Exploring a nanobody interface on TrbF

The surface covered by this nanobody is a patch of helices and adjoining loop, where aromatic and aliphatic side chains lie among charged and polar ones. It belongs to TrbF, a conjugal transfer protein from an unclassified Brevundimonas, and the sequence used may be a single domain. All structures and binding effects described here are computed, and none is measured.

Target: EPNEAQISHALAGWVRDVRSKSIDPIVIRQNWLRAYDLLTPKAATFLNAWAQTHDPFVDVGREAVNVEILNVVRRSGRTFDLQWRETRFVNGQAAGAQRWRALITTTLQPPKTEAELLRNPLGLKIEDVSWTPDVA

Starting nanobody: QVQLQESGGGLVQAGGSLRLSCAASGSDIRLYRMGWYRQAPGKQRELLASITMFGKTKYADSVKDRFTISRDNAKNTVYLQINSLKPEDTAVYYCNSELYGETDPEYNYWGQGTQVTVSS

Folding the sequences together gives this model.
């Protein structure tokens, strides 16, 4: 069973995978596949819906986003509060920064196959995600 | 590197339905935009439906209320449900895959096709 530090590390990594944007589409594809390995079907529905209007492949090579994790706090047994900063770059020049906040609900689903074990050895899954710009 | 095999075609009466399948091997279709095309004798191959890596679908106007594309990533398979079939839907139906976010035609793969014949 994963401890709180392992969960926090995995959630921070997940946020980096889906919220950062590399100039290299190979890296984007790898990050997003890794991110899906941590999702329940419910959370995958959320991420897919978001990606359909925030497609990470739009402006690839021209735009990049760096993610700095600011805070990860357990709010209740399975719910974590994450805060991070996104800095956007356009043609290599900083073009603004925005703070974000998410509530992420987790669950444990032990891997059932060898393939699942290799992709997600902790069995940690994201069940629910909500995020918003942190404007105050 | 991606091998696509269509199945599920056949002869069907007008008004009927078929479910076409496209089994992929050689690569994980989670990385790909998948599509269905058809080509009738003497006509150009036409795009019918596509589904992105993220599940966003698009349909040709001629089929949008009758056809439904879906994907099952666990089975590495894409489907086309084709309903309310008309004789003019008679064609060879092809599955297509494109690496998502990539424009190089080297990553664009086709199946061999499955025949759909609609009788009146």
């Amino acid at each position: 069973e994963p401890n709180e530090a392992q969960i926090s590390h995995a959630l921070a990594g997940w946020v980096r995978d889906v919220r950062s944007k590399s100039i290299d589409p190979i890296v984007i594809r790898q990050n997003w596949l890794r991110a899906y390995d941590l999702l329940t079907p419910k959370a995958a529905t959320f991420l897919n819906a978001w990606a359909q209007t925030h497609d990470p492949f739009v402006d690839v090579g021209r735009e990049a986003v760096n993610v700095e994790i600011l805070n990860v706090v357990r709010r209740s047994g399975r719910t974590f509060d994450l805060q991070w900063r996104e800095t956007r770059f356009v043609n290599g020049q900083a073009a603004g920064a925005q703070r974000w906040r998410a509530l992420i609900t987790t669950t444990l689903q032990p891997p059932k196959t060898e393939a699942e074990l290799l992709r997600n050895p902790l069995g940690l899954k994201i069940e629910d995600v909500s995020w918003t710009p942190d404007v105050a | 590197q991606v091998q696509l095999q269509e199945s599920g075609g056949g002869l069907v009466q007008a008004g009927g339905s078929l479910r076409l399948s496209c089994a992929a091997s050689g690569s994980d279709i989670r990385l790909y935009r998948m599509g269905w095309y058809r080509q009738a004798p003497g006509k150009q191959r036409e795009l019918l439906a596509s589904i992105t890596m993220f599940g966003k679908t698009k349909y040709a106007d001629s089929v949008k209320d009758r056809f439904t594309i879906s994907r099952d990533n666990a089975k590495n398979t894409v489907y086309l449900q084709i309903n309310s079939l008309k004789p003019e839907d008679t064609a060879v139906y092809y599955c297509n895959s494109e690496l998502y976010g990539e424009t190089d035609p080297e990553y664009n793969y086709w199946g061999q096709g499955t025949q759909v014949t609609v009788s009146s």

Numbering runs sequentially along each chain, without an antibody scheme. The target's helices contribute Arg29, Trp32, Leu33, Asp37, Ala51 and Gln52, and its loop adds Asp55, Pro56 and Phe57. Every substitution is made in the binder, on the best design so far, and is judged against that design.

Round 1. L99I/Y100F alters CDR3. The binder's Leu99 rests against target Arg29, while Tyr100 lies on target Asp55 and Phe57, hydrogen-bonding to Asp55 and, through its backbone, to Arg29. Predicted affinity decreases sharply, and the starting design stays. No reliable pose emerges, so either the lost hydroxyl or the branching of isoleucine could be responsible.

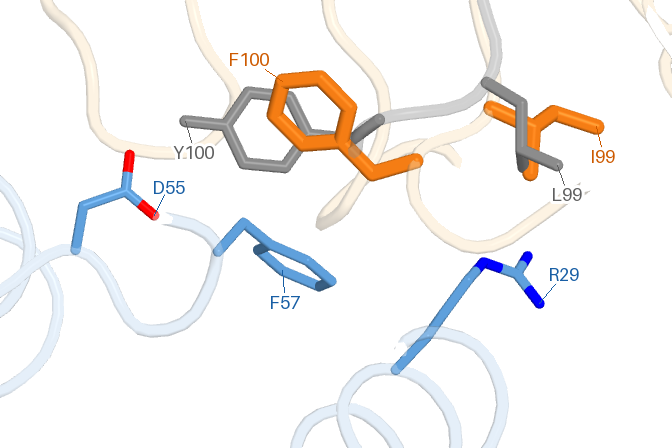
L99I/Y100F beside target Arg29, Asp55 and Phe57, with old side chains gray, new ones orange and target residues blue. Here and below, any dashes link polar atoms that lie close in one sampled model; some don't hold up in repeat predictions, and the text doesn't count them.

Round 2. R30M/F54L spans CDR1 and CDR2. Binder Arg30 lies against target Leu33 and forms a salt bridge with Asp37, though it also sits near the like-charged Arg119. Binder Phe54 nestles among target Trp32, Ala51, Pro56 and Phe57, with a backbone hydrogen bond to Gln52. The variant scores far below the start and is dropped. The model cannot place it confidently, perhaps because a charge and a ring disappear together.

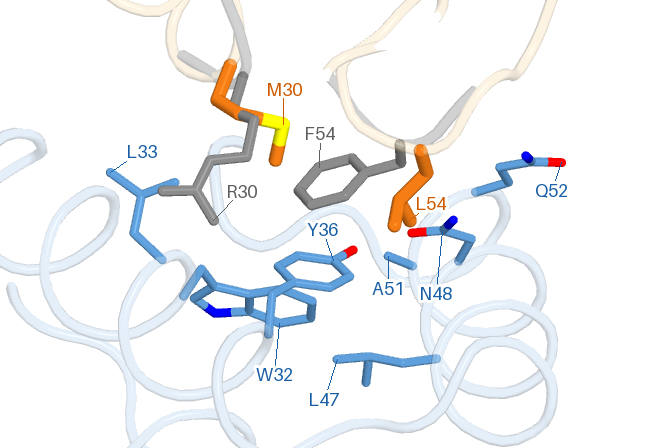
R30M/F54L laid onto the earlier pose, near target Trp32, Leu33, Ala51 and Gln52.

Round 3. G55H/E106A replaces a CDR2 glycine that grazes target Gln52 and a CDR3 glutamate with no lasting target contact. This pair comes out ahead in the prediction and becomes the best design so far. His55 only brushes target Asn48 and Gln52, and Ala106 makes no steady contact, so the interface offers little explanation.

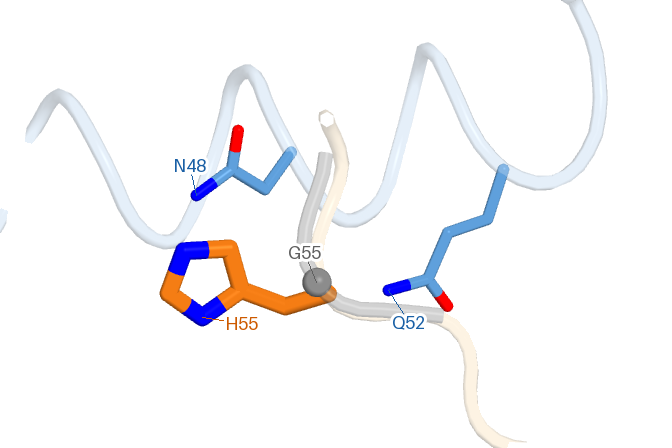
G55H beside target Asn48 and Gln52.

Round 4. R30S/L99A shortens the binder side chains that meet target Leu33 and Asp37 (Arg30) and target Arg29 (Leu99). By the model, the variant is much less likely to bind, and it is set aside. Its pose is uncertain, but such small residues probably cannot reach the old partners.

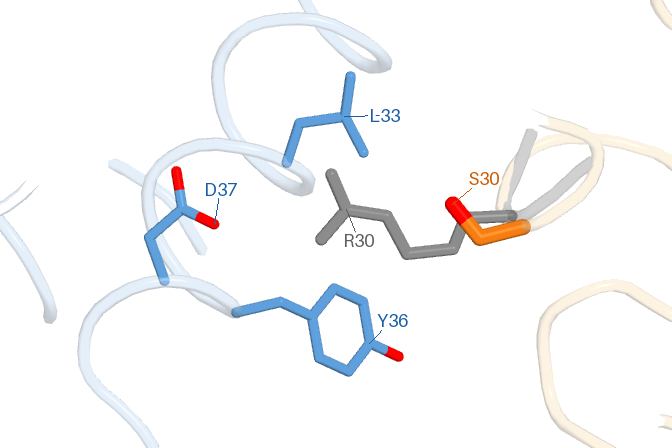
R30S laid onto the earlier pose, near target Leu33, Tyr36 and Asp37.

Round 5. F54L/Y100W changes the binder ring against target Trp32, Ala51 and Pro56, and the one against target Asp55 and Phe57. The pair is predicted to be severely damaging and is not kept. With no dependable pose, the effect of shrinking one side chain cannot be separated from that of enlarging the other.

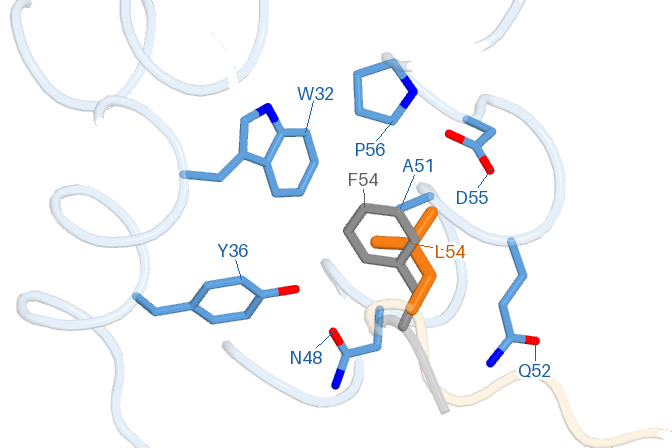
F54L laid onto the earlier pose, near target Trp32, Ala51 and Pro56.

Round 6. F54W/Y100R replaces the same two rings, Phe54 by target Trp32 and Tyr100 by target Asp55. It comes out far behind in the prediction and is discarded. Yet Trp54 touches more of the target and hydrogen-bonds to its Tyr36, while Arg100 forms a salt bridge with target Asp55. These contacts do not explain the loss, a reminder that a busier interface need not be a better one.

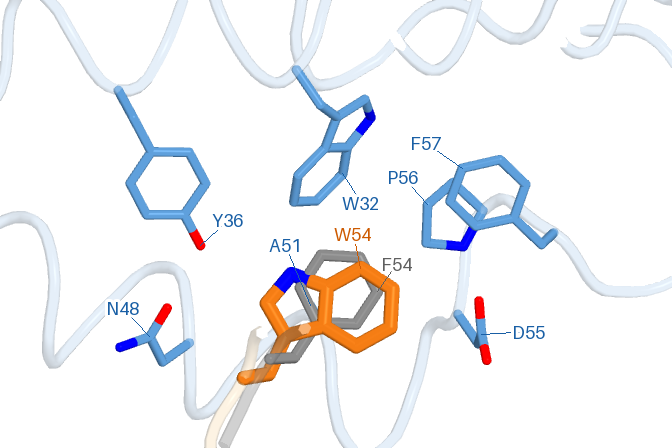
F54W among target Trp32, Tyr36, Asn48, Ala51, Pro56 and Phe57.

Round 7. H55G/E98I restores glycine where histidine skims target Asn48 and Gln52, and replaces a CDR3 glutamate that has no steady partner. Predicted affinity decreases, so the round 3 design stands. Gly55 grazes only Gln52, and Ile98 finds no lasting contact. Together with round 3, this hints that a side chain at binder position 55 helps, although neither round tests it alone.

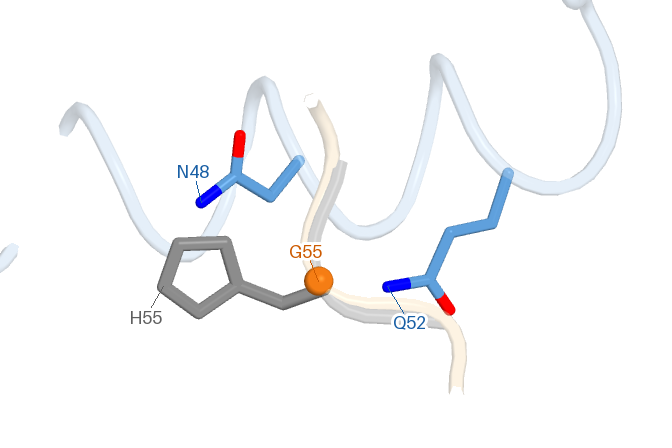
H55G beside target Asn48 and Gln52.

Round 8. L31F/F54Y enlarges CDR1's Leu31, which lies on target Arg29 and Leu33, and adds a hydroxyl to the ring beside target Trp32. The variant scores far below the best design so far and goes no further. No convincing pose is found, and crowding at either site is only a guess.

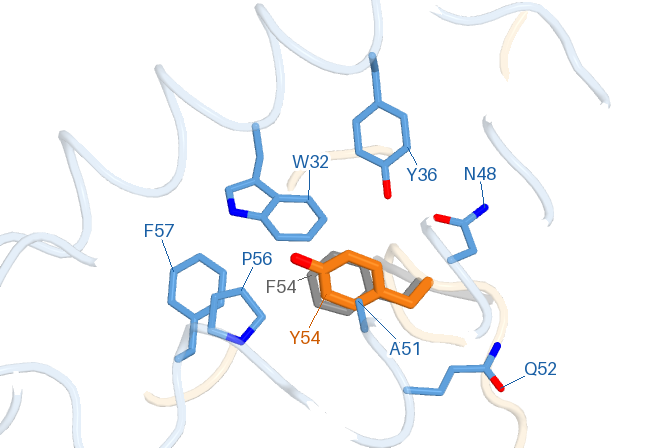
F54Y laid onto the earlier pose, near target Trp32, Tyr36, Ala51 and Pro56.

Round 9. L31T puts a smaller, partly polar residue in place of the leucine on target Arg29 and Leu33. It is predicted to be advantageous and is carried forward. Thr31 keeps both contacts, and binder His55 gains a backbone hydrogen bond to target Gln52. A compact side chain here may let the binder settle more comfortably, which would also fit round 8.

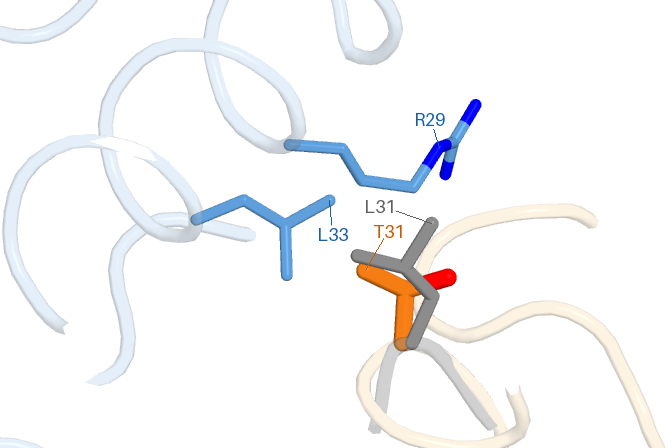
L31T beside target Arg29 and Leu33.

Round 10. R30A/Y100E removes the arginine paired with target Asp37 and the tyrosine bonded to target Asp55. The variant is less likely to bind, by the model, and the round 9 design remains. Ala30 hardly reaches target Leu33 and has no salt bridge. Glu100 loses Asp55 but retains target Phe57 and the backbone bond to Arg29. Either loss could contribute.

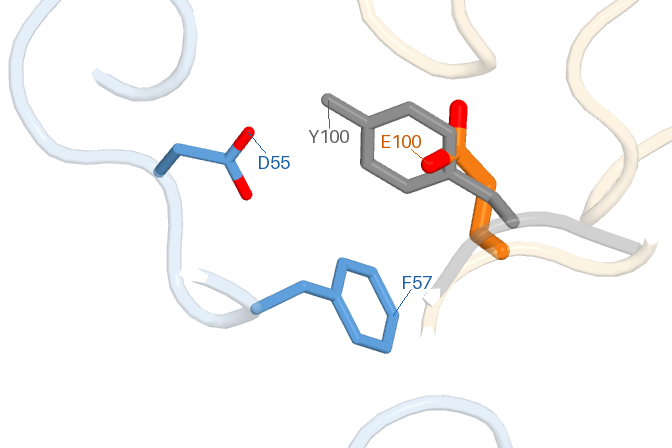
Y100E beside target Asp55 and Phe57.

Round 11. F54N puts a small amide in place of the ring among target Trp32, Ala51, Pro56 and Phe57. Predicted affinity decreases steeply, and the substitution is rejected. Asn54 hydrogen-bonds to target Asp55 and the Ala51 backbone, but the pose shifts. Binder Ser27 and Asp28 pick up target Arg29, while Arg30 loses its salt bridge and His55 and Lys56 let go of target Gln52. The nonpolar packing of Phe54 seems to hold the whole binder in position.

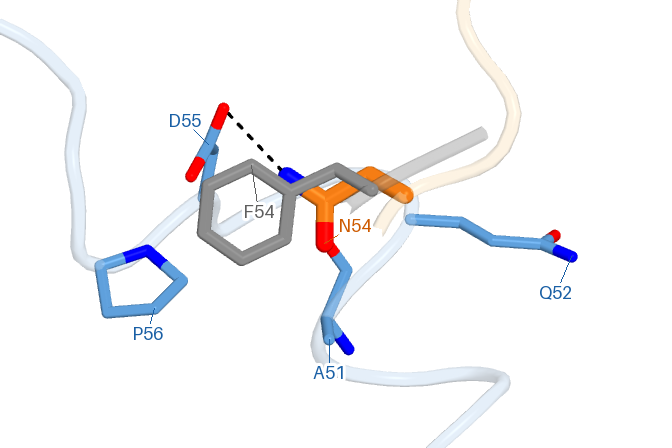
F54N near target Ala51, Gln52, Asp55 and Pro56, with the old binder laid onto the new pose.

Round 12. R30M, now on its own, swaps the arginine at target Leu33 and Asp37 for a long, neutral side chain. It is predicted to be highly damaging, and Arg30 stays. Met30 lies against target Leu33 and Tyr36, but the salt bridge is gone, as is the bond from binder His55 to target Gln52. Nonpolar contact apparently cannot replace arginine, though the milder loss with alanine in round 10 suggests that charge is not the whole story.

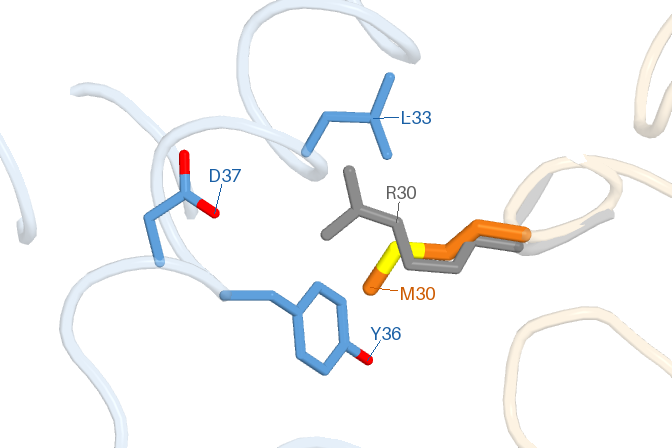
R30M beside target Leu33, Tyr36 and Asp37.

Round 13. H55Y/Y100E replaces the histidine whose backbone bonds to target Gln52 and the tyrosine on target Asp55 and Phe57. Predicted affinity increases, making this the best design so far. Tyr55 just brushes target Asn48 and Gln52, and Glu100 keeps Phe57 and the backbone bond to Arg29. Binder Glu102 forms a salt bridge with Arg29 in this design, so an acidic CDR3 may suit that arginine. Neither substitution can take sole credit, but the bond to Asp55 appears dispensable, which points toward R30A as the problem in round 10.

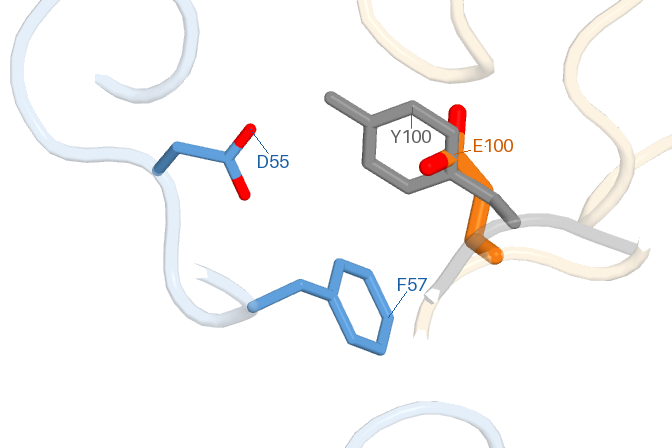
Y100E with target Asp55 and Phe57.

Round 14. F54I/L99D changes the ring by target Trp32 and Pro56, and the leucine against target Arg29. The variant comes out well behind in the prediction, by a large margin, and is abandoned. The model settles on no pose. Aspartate might seem a natural partner for arginine, but both substitutions give up nonpolar surface.

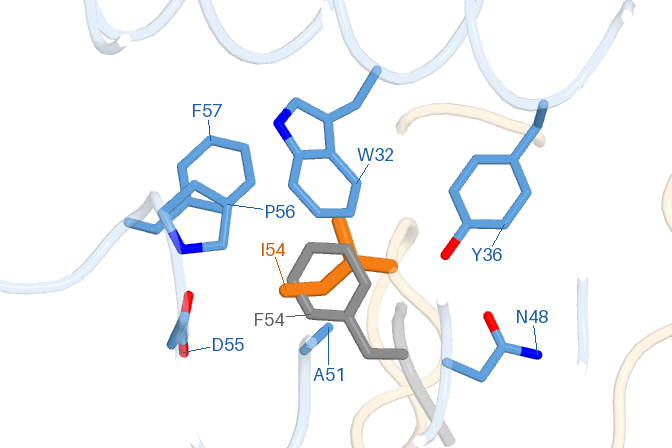
F54I among target Trp32, Tyr36, Ala51, Pro56 and Phe57.

Round 15. E100D/E102K shortens the glutamate at target Arg29 and Phe57, and reverses the charge of the one salt-bridged to Arg29. By the model, binding is far less likely, so both glutamates stay. Asp100 moves to target Pro25 and Val60, and Lys102 bonds to the Val60 backbone. Binder Asp28 and Thr31 now hydrogen-bond to Arg29, while Met53 and Phe54 lose target Phe57. Charge repulsion, shorter reach or both may displace CDR3.

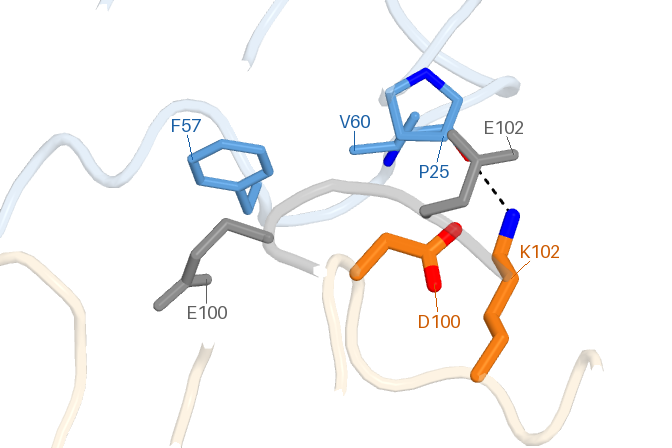
E100D/E102K near target Pro25, Phe57 and Val60, with the old binder laid onto the new pose.

Round 16. F54V places a small nonpolar residue where the ring meets target Trp32, Ala51, Pro56 and Phe57. It scores below the best design so far and is not adopted. Val54 keeps Trp32, Ala51 and Pro56 but loses Phe57 and the backbone bond to Gln52. Binder Met53 gains target Arg29 and Leu33, and Tyr55 gains target Tyr36. Valine seems to preserve some of the packing that asparagine loses, without matching phenylalanine.

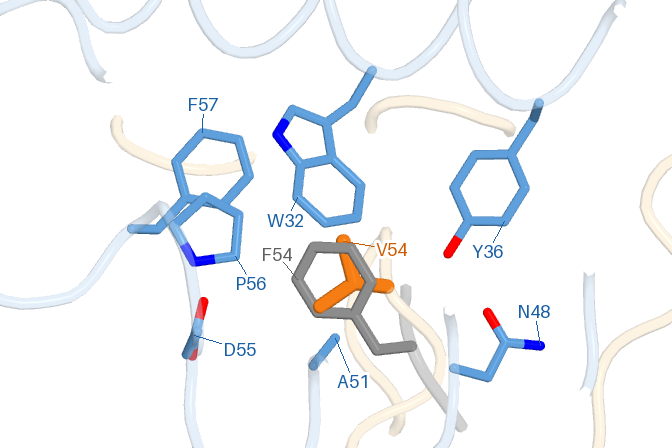
F54V among target Trp32, Ala51, Pro56 and Phe57.

The overall best is the round 13 design, which carries L31T/G55Y/Y100E/E106A relative to the start. It scores far above the starting nanobody, and its interface is modelled with confidence.

Final nanobody: QVQLQESGGGLVQAGGSLRLSCAASGSDIRTYRMGWYRQAPGKQRELLASITMFYKTKYADSVKDRFTISRDNAKNTVYLQINSLKPEDTAVYYCNSELEGETDPAYNYWGQGTQVTVSS

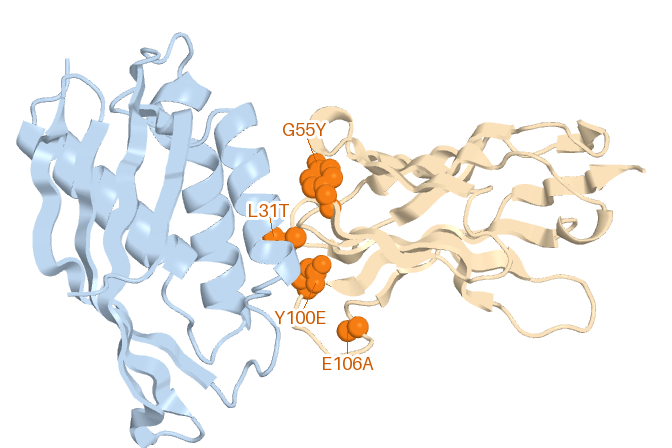
The final complex, with the target pale blue, the binder pale orange and side chains that differ from the start as orange spheres.

The predictions favor phenylalanine at binder position 54, set among target Trp32, Ala51, Pro56 and Phe57, with Met53 and Lys56 alongside on target Phe57 and Gln52. They also favor arginine at position 30 against target Leu33, although its salt bridge to Asp37 is not evident in the final model. Position 31 does better with compact threonine than with leucine.

Around target Arg29, the favored CDR3 offers Leu99 for packing, Glu100 for a backbone bond and contact with Phe57, and Glu102 for a salt bridge. Histidine or tyrosine at binder position 55 accompanies gains, but the evidence for these, and for the CDR3 choices, comes from paired substitutions. The predictions argue most directly against small or polar residues at position 54 and methionine at position 30, and more tentatively against replacing Leu99, adding bulk at position 31 or putting a positive charge at position 102.